# Fitting a nanobody to ribonuclease VapC

How can a protein cover an oily patch without stripping water from the charges beside it and leaving them unpaired? That was the problem posed by this site on the bacterial ribonuclease VapC, a mostly helical surface where aromatic and aliphatic side chains lay among acidic and basic ones.

The target sequence was: MILVDSSVWIDYFRSADTPQVALLDSLFGRSPIAVGDLIAAEVLQGIRDDREYKLVKKTLEAFDHIDLAGYALAVRASENYRALRAKGVTIRKTIDTLIATRCIEDDLTLLHADRDFHPFTEYLGLKVAYSET

The binder, a 120-residue nanobody, started as: QVQLQESGGGLVQAGGSLRLSCAASGRTSGIILVAWFRQTPGKEREFVAAIFWRNGYTLYADSVKGRLTISRGNAKNTVSLQMNVLKPDDTAVYYCAALALSEDKGWAYWGQGTQVTVSS

Backbone model:
């Protein structure tokens, strides 16, 4: 199952020409695609036009959903944050720690376009989606 | 700008079929997805189905799976909604919508709607 970060969803809905958008496009119908609850919040809160909001909201609702919130996961995320800080890395956004920790814990693959996830891959075993040739 | 025009609505008996069409015109190169929604009086528009423009992947509301099929139409820049085994509960105004990029911004465009009436 592929969890898609808000950075990639936003780029997809803006038709950005990025490797991550191209990869997401190729995964439809070939791998299960999931939307996290907090990821949906980030995508939807950024939409100012009500008609666009309604269309994107209903589109995201049609994918599989994953909960990124919850007390047990929050504790595990704080442990991962502290482990990276011990390596000299400070993660700026709590949501990134929650996303990465859910993926590590549930053995999910993350599709992202945000350098802030690199330390989780490097030190904590976060799996990321990329083109394989 | 994208303009959308629905057609193919009408009156049909329960168990019957209709084929709706949505024709897109204007700056269609920026279309990301096209969707069908439906609305009964006094309710919000309900999602029916969507098709992603570049890869043809389709999504359906649970209420319509197996009876309604969204596809690219035969004519350029068209989308079809094949509606089979129609029920009185399918009676609604059906709207075509597109998410499209215009001037580096995403925009949602909506058609005027086409009435579908299913008699018992």
């Amino acid at each position: 199952m592929i969890l898609v970060d808000s950075s990639v969803w936003i780029d997809y809905f803006r038709s950005a020409d990025t490797p991550q958008v191209a990869l997401l496009d190729s995964l439809f119908g070939r791998s299960p695609i999931a939307v996290g609850d907090l990821i949906a919040a980030e995508v939807l809160q950024g939409i100012r036009d009500d008609r666009e909001y309604k269309l994107v909201k209903k589109t995201l609702e049609a994918f599989d959903h994953i909960d990124l919130a919850g007390y047990a996961l929050a504790v595990r995320a704080s442990e991962n944050y502290r482990a990276l800080r011990a390596k000299g890395v400070t993660i700026r956004k709590t949501i990134d720690t929650l996303i990465a920790t859910r993926c590590i814990e549930d053995d999910l693959t993350l599709l992202h376009a945000d350098r802030d996830f690199h330390p989780f891959t490097e030190y904590l075993g976060l799996k990321v989606a990329y083109s394989e040739t | 700008q994208v303009q959308l025009q629905e057609s193919g609505g009408g009156l049909v008996q329960a168990g019957g079929s209709l084929r709706l069409s949505c024709a897109a015109s204007g700056r269609t190169s920026g279309i990301i997805l096209v969707a069908w929604f439906r609305q009964t009086p006094g309710k919000e528009r309900e999602f029916v189905a969507a098709i992603f423009w570049r890869n043809g992947y389709t999504l359906y509301a649970d209420s319509v799976k197996g009876r309604l099929t969204i596809s690219r139409g035969n004519a350029k820049n068209t989308v079809s909604l094949q509606m089979n085994v129609l029920k009185p509960d399918d009676t609604a105004v059906y709207y075509c919508a597109a998410l499209a990029l215009s001037e580096d911004k995403g925009w949602a465009y909506w058609g005027q709607g086409t009435q579908v009436t299913v008699s018992s």

All structures and binding effects described here were predicted by computer, and none was measured in a laboratory. Each variant was made from the best design so far, the parent. Swaps always refer to the binder, whose residues are numbered sequentially rather than by an antibody scheme.

## 1. L59V + G106Y

We begin with two binding loops. In CDR2, Leu59 rested on target Thr59, Ala62 and Phe63, while in CDR3, Gly106 grazed target Glu52. Predicted binding was far weaker, with no reliable placement of the binder. Shortening the leucine or crowding in a tyrosine could each have been responsible.

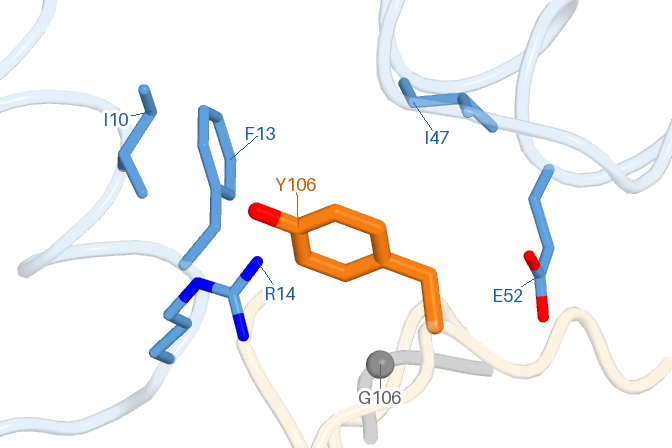
G106Y near target Phe13, Arg14 and Glu52, with the old residue gray, the new one orange and the target's residues blue. In every panel, a dashed line is a polar contact in that particular model; some don't hold up in repeat predictions, and the text doesn't count them.

## 2. I32E

Ile32, in CDR1, lay against the rings of target Tyr12 and Phe13. Glutamate here was expected to hurt. It left both rings and hydrogen-bonded to target Ser15, probably a poor trade, since water competes well for such bonds.

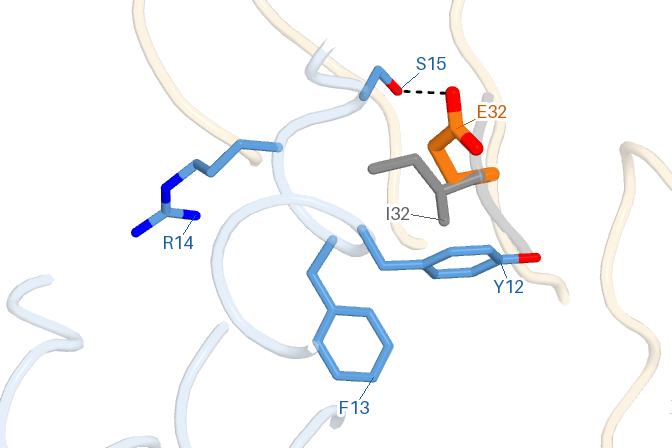
I32E beside target Tyr12, Phe13 and Ser15.

## 3. A35V

At the end of CDR1, Ala35 only just reached target Leu55. The swap was predicted to be helpful, and this variant became the parent. Valine packed against that leucine, while binder Leu33 and Leu99 lost touch with it and binder Ile32 and Leu101 reached target Ser15. The added methyl groups probably filled a small gap.

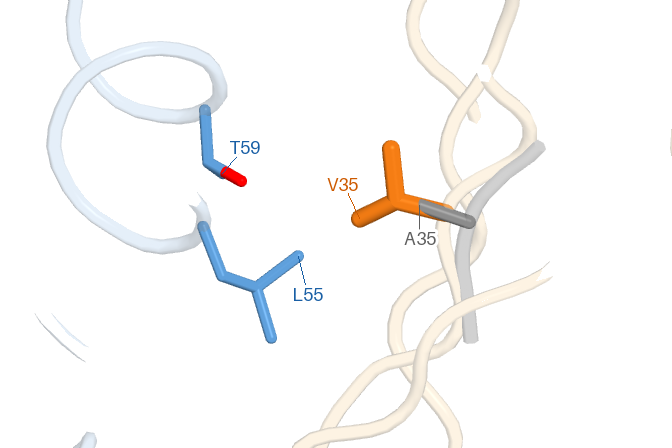
A35V with target Leu55 and Thr59.

## 4. N55P + A108V

Asn55, in CDR2, hydrogen-bonded to the side chain and backbone of target Asp25 and touched target Phe28. Ala108, in CDR3, met target Arg51 and Glu52. Predicted binding was stronger, and both swaps were carried forward.

Proline gave up the hydrogen bonds but lay against the same two residues. Valine kept alanine's partners and added target Leu55, which binder Leu99 also regained. A stiffer loop, fuller hydrophobic packing or both may explain the gain.

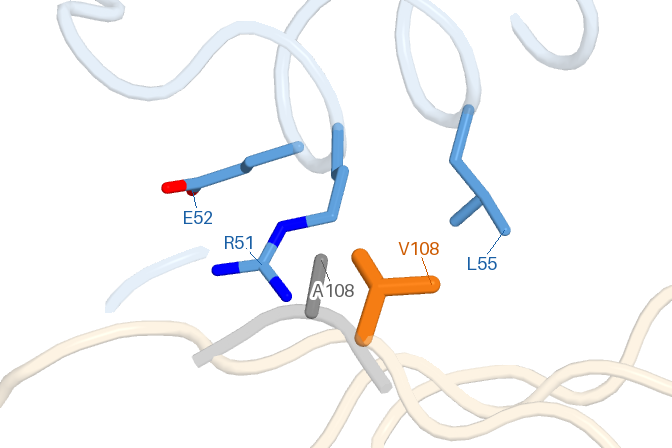
A108V among target Arg51, Glu52 and Leu55.

## 5. L33F + L59F

Leu33, in CDR1, contacted target Thr59, and binder Leu59 now touched target Ala62 and Phe63. Turning both into phenylalanine was expected to hurt badly. No convincing complex emerged, perhaps because at least one position lacked room for a rigid ring.

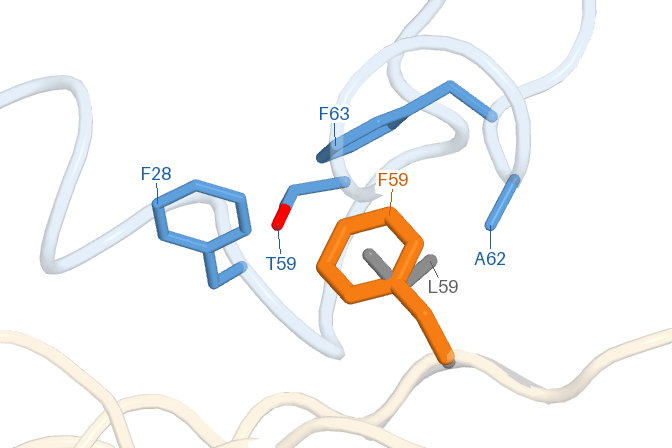
L59F, overlaid on the parent's pose, near target Phe28, Thr59, Ala62 and Phe63.

## 6. P55H + G106K

Binder Pro55 sat against target Asp25 and Phe28, while binder Gly106 brushed target Arg14 and Glu52. This pair was predicted to be very harmful, and the binder's position became uncertain. Proline restrains a backbone and glycine permits unusual turns, so either swap might have reshaped a loop.

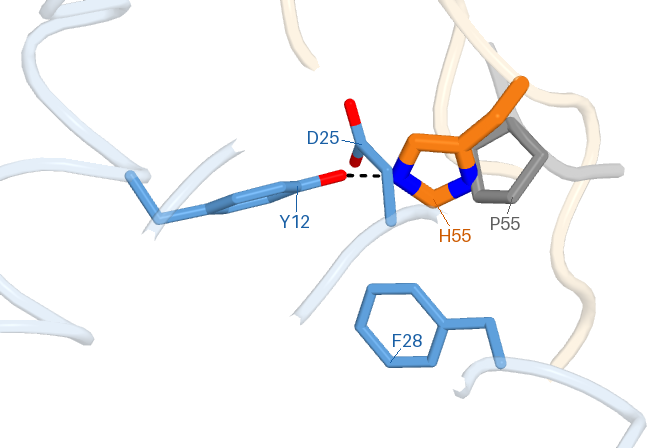
P55H beside target Tyr12, Asp25 and Phe28.

## 7. P55L + Y57H

Both swaps fell in CDR2, where Pro55 met target Asp25 and Phe28, and Tyr57 covered target Phe28, Gly29 and Phe63. Predicted binding was much weaker, with no dependable structure to inspect. Losing the proline's stiffness or the tyrosine's broad face could have loosened the fit.

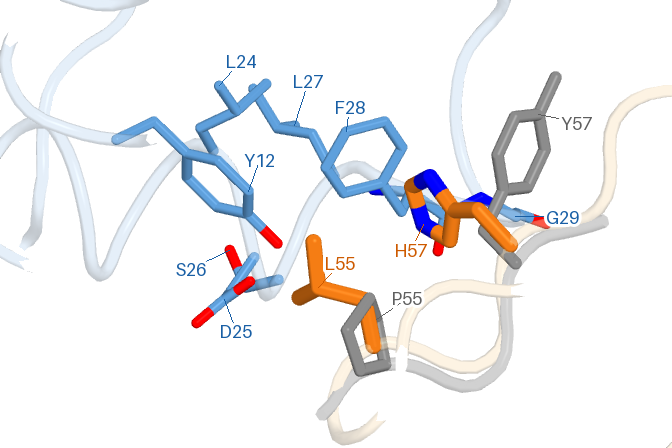
P55L + Y57H, overlaid on the parent's pose, near target Asp25, Phe28 and Gly29.

## 8. F52Y

Now consider a single added hydroxyl. Phe52, in CDR2, was surrounded by target Tyr12, Phe13, Phe28, Thr59 and Phe63. Tyrosine was expected to hurt greatly, and no trustworthy binding arrangement was found. This largely aromatic pocket probably offered the hydroxyl neither space nor a well-placed partner.

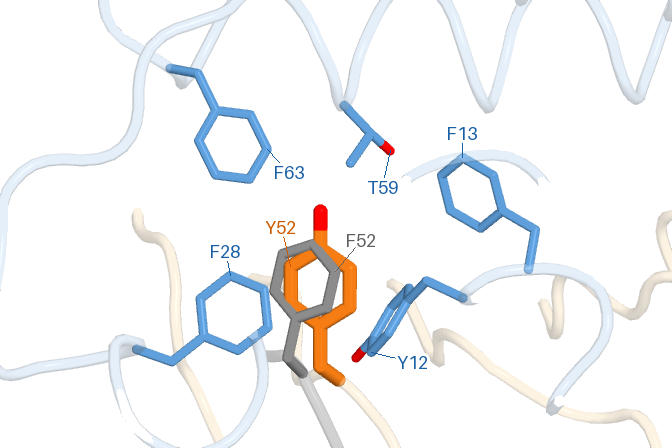
F52Y among target Tyr12, Phe13, Phe28, Thr59 and Phe63.

## 9. V35F

Binder Val35 rested on target Leu55. With phenylalanine, predicted binding was weaker. The ring still touched that leucine, but binder Leu99 no longer did, and other contacts shifted around the interface. Since valine outperformed both alanine and phenylalanine, the space seemed to suit a medium-sized side chain.

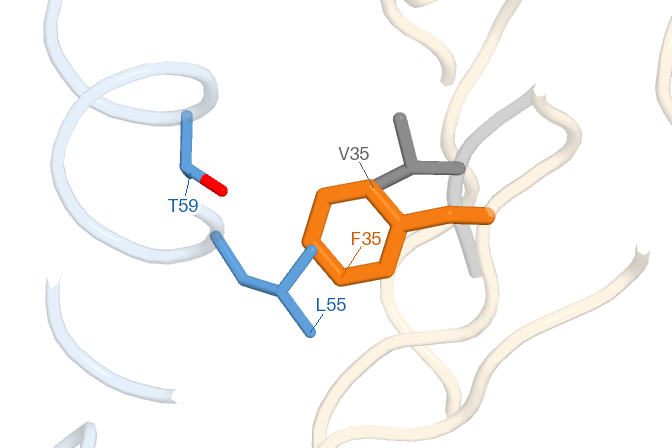
V35F with target Leu55 and Thr59.

## 10. L101R + G106N

In CDR3, Leu101 leaned on target Arg14, and Gly106 skimmed target Arg14 and Glu52. Together these swaps were expected to help, and the variant became the parent.

Arg101 hydrogen-bonded to the backbone of target Arg14 and packed against that residue and target Ser15. Asn106 bonded to target Glu52 and the backbone of target Phe13, while binder Leu99 lost its contact with the glutamate. The new bonds along this polar edge plausibly supplied the gain, though neither swap was made alone.

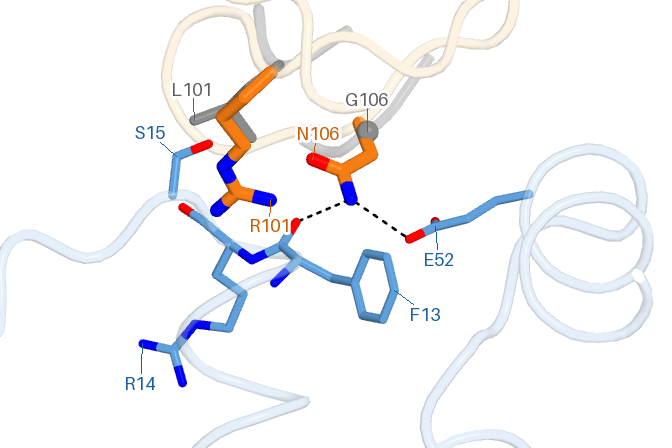
L101R + G106N with target Phe13, Arg14, Ser15 and Glu52.

## 11. L59M + V108F

Binder Leu59 touched target Ala62 and Phe63, and binder Val108 nestled among target Arg51, Glu52 and Leu55. Predicted binding fell steeply, leaving no credible pose. A ring at position 108 may have been too large, although the more flexible methionine could also have contributed.

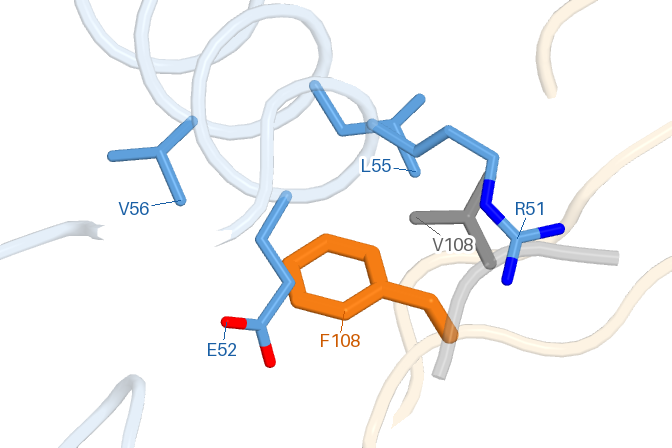
V108F near target Arg51, Glu52, Leu55 and Val56.

## 12. F52Y

The tyrosine swap came up again in the newer parent, where Phe52 still contacted target Tyr12, Phe13, Phe28, Thr59 and Phe63. Once more it was predicted to be very harmful, and the binder could not be placed reliably. The changes in CDR3 apparently could not offset the cost of the hydroxyl.

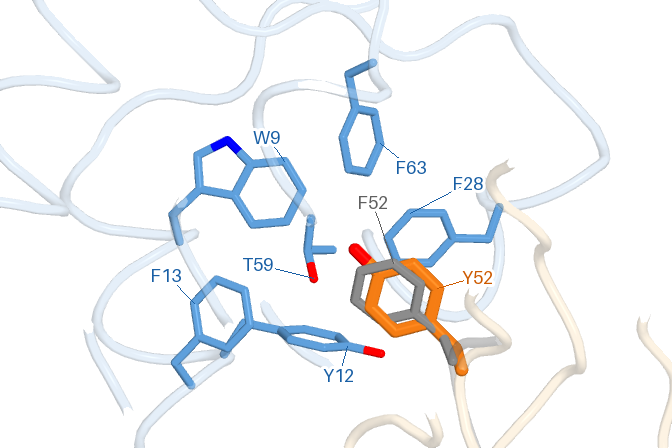
F52Y, overlaid on the parent's pose, among target Trp9, Tyr12, Phe13, Phe28 and Phe63.

## 13. R101N

Binder Arg101 touched target Arg14 and Ser15 and bonded to the backbone of the former. Asparagine was predicted to be harmless but no real improvement, so the parent kept arginine. The shorter residue preserved both the bond and the local packing, suggesting that a positive charge was unnecessary here.

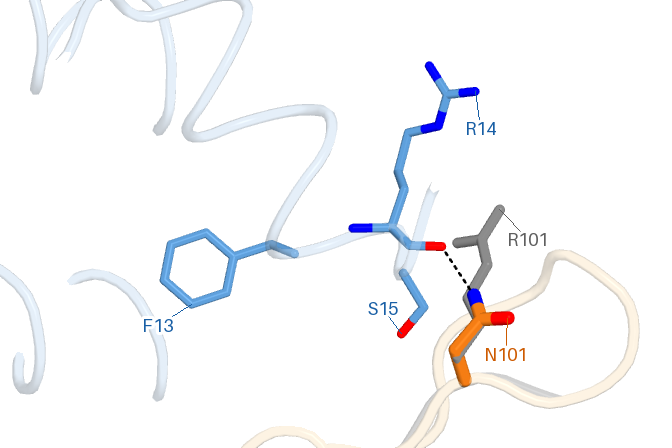
R101N beside target Phe13, Arg14 and Ser15.

## 14. I32V + R54D

Binder Ile32 lay on target Tyr12 and Phe13, and Arg54, in CDR2, formed a salt bridge with target Asp25. The combination was expected to hurt severely.

Valine kept only the tyrosine contact. Aspartate lost the salt bridge, and position 54 instead made a backbone hydrogen bond to target Tyr12. Placing an acid near an acid was a likely cost, but reduced packing at position 32 may have mattered too.

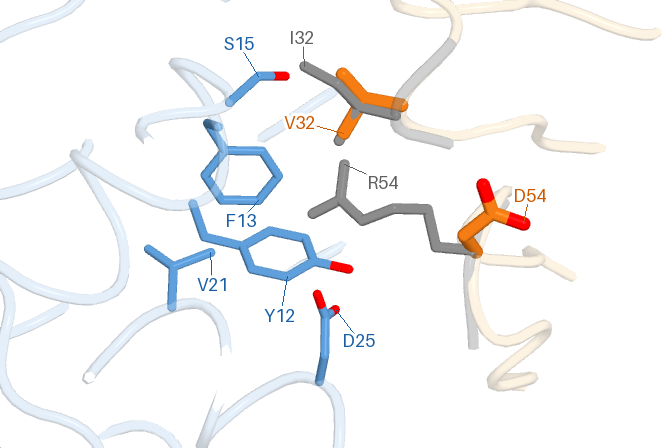
I32V + R54D with target Tyr12, Phe13 and Asp25.

## 15. P55D + L59G

Within CDR2, Pro55 met target Asp25 and Phe28, and Leu59 met target Ala62 and Phe63. Far weaker binding was predicted, without a well-defined complex. The new aspartate may have repelled the target's, and glycine left no side chain to cover the hydrophobic surface.

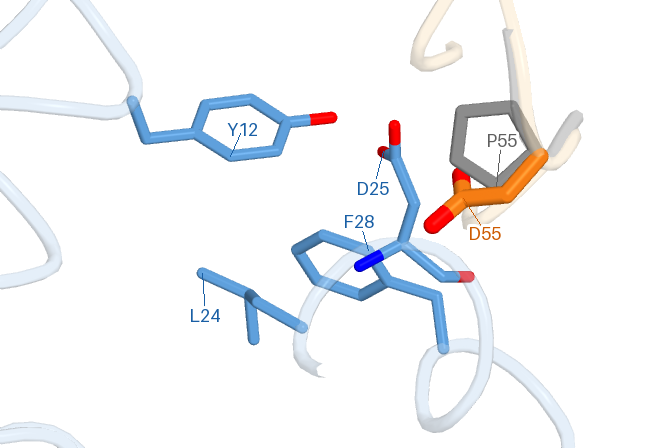
P55D, overlaid on the parent's pose, near target Tyr12, Asp25 and Phe28.

## 16. L99V

Leu99, in CDR3, spanned target Phe13 and Leu55. This swap alone was predicted to be highly harmful, and the pose became unreliable. Valine is shorter and branches closer to the backbone, so it probably could not bridge the two.

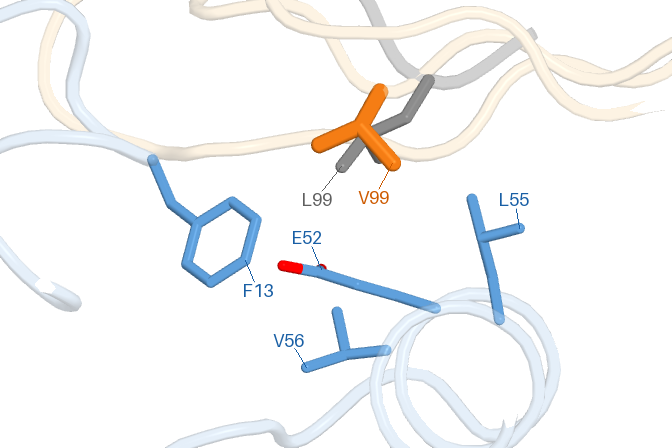
L99V among target Phe13, Glu52, Leu55 and Val56.

## What this target wants from a binder

The best design was variant 10, carrying A35V + N55P + L101R + G106N + A108V. Its predicted binding was far stronger than that of the starting design, and its interface was modelled with confidence.

Its sequence was: QVQLQESGGGLVQAGGSLRLSCAASGRTSGIILVVWFRQTPGKEREFVAAIFWRPGYTLYADSVKGRLTISRGNAKNTVSLQMNVLKPDDTAVYYCAALARSEDKNWVYWGQGTQVTVSS

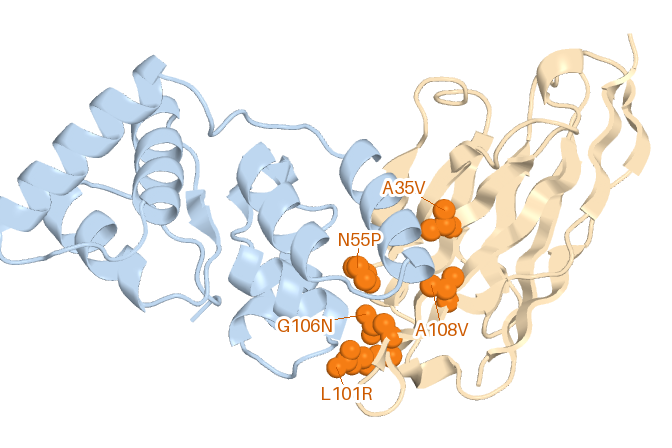
The final complex, with the target pale blue, the binder pale orange and side chains that differ from the start as orange spheres.

The predictions favored a closely fitted hydrophobic center. Binder Phe52 occupied the aromatic pocket, with binder Ile32, Tyr57 and Leu59 covering the surrounding rings. Binder Leu99 bridged target Phe13 and Leu55, and binder Val35, Val108 and framework Phe37 closed around that leucine.

At the edges, they favored matched polar groups: binder Arg54 opposite target Asp25, arginine or asparagine at 101 bonding to the target backbone, and Asn106 reaching target Glu52. Proline suited binder position 55, although the evidence there, as at 54, 57, 59, 106 and 108, came only from paired swaps.

The clearest things to avoid, each isolated by a single swap, were a hydroxyl on the ring at 52, a shorter chain at 99, an acid at 32 and an aromatic ring at 35. In these predictions, a side chain in the center had to be both hydrophobic and of a size that fitted.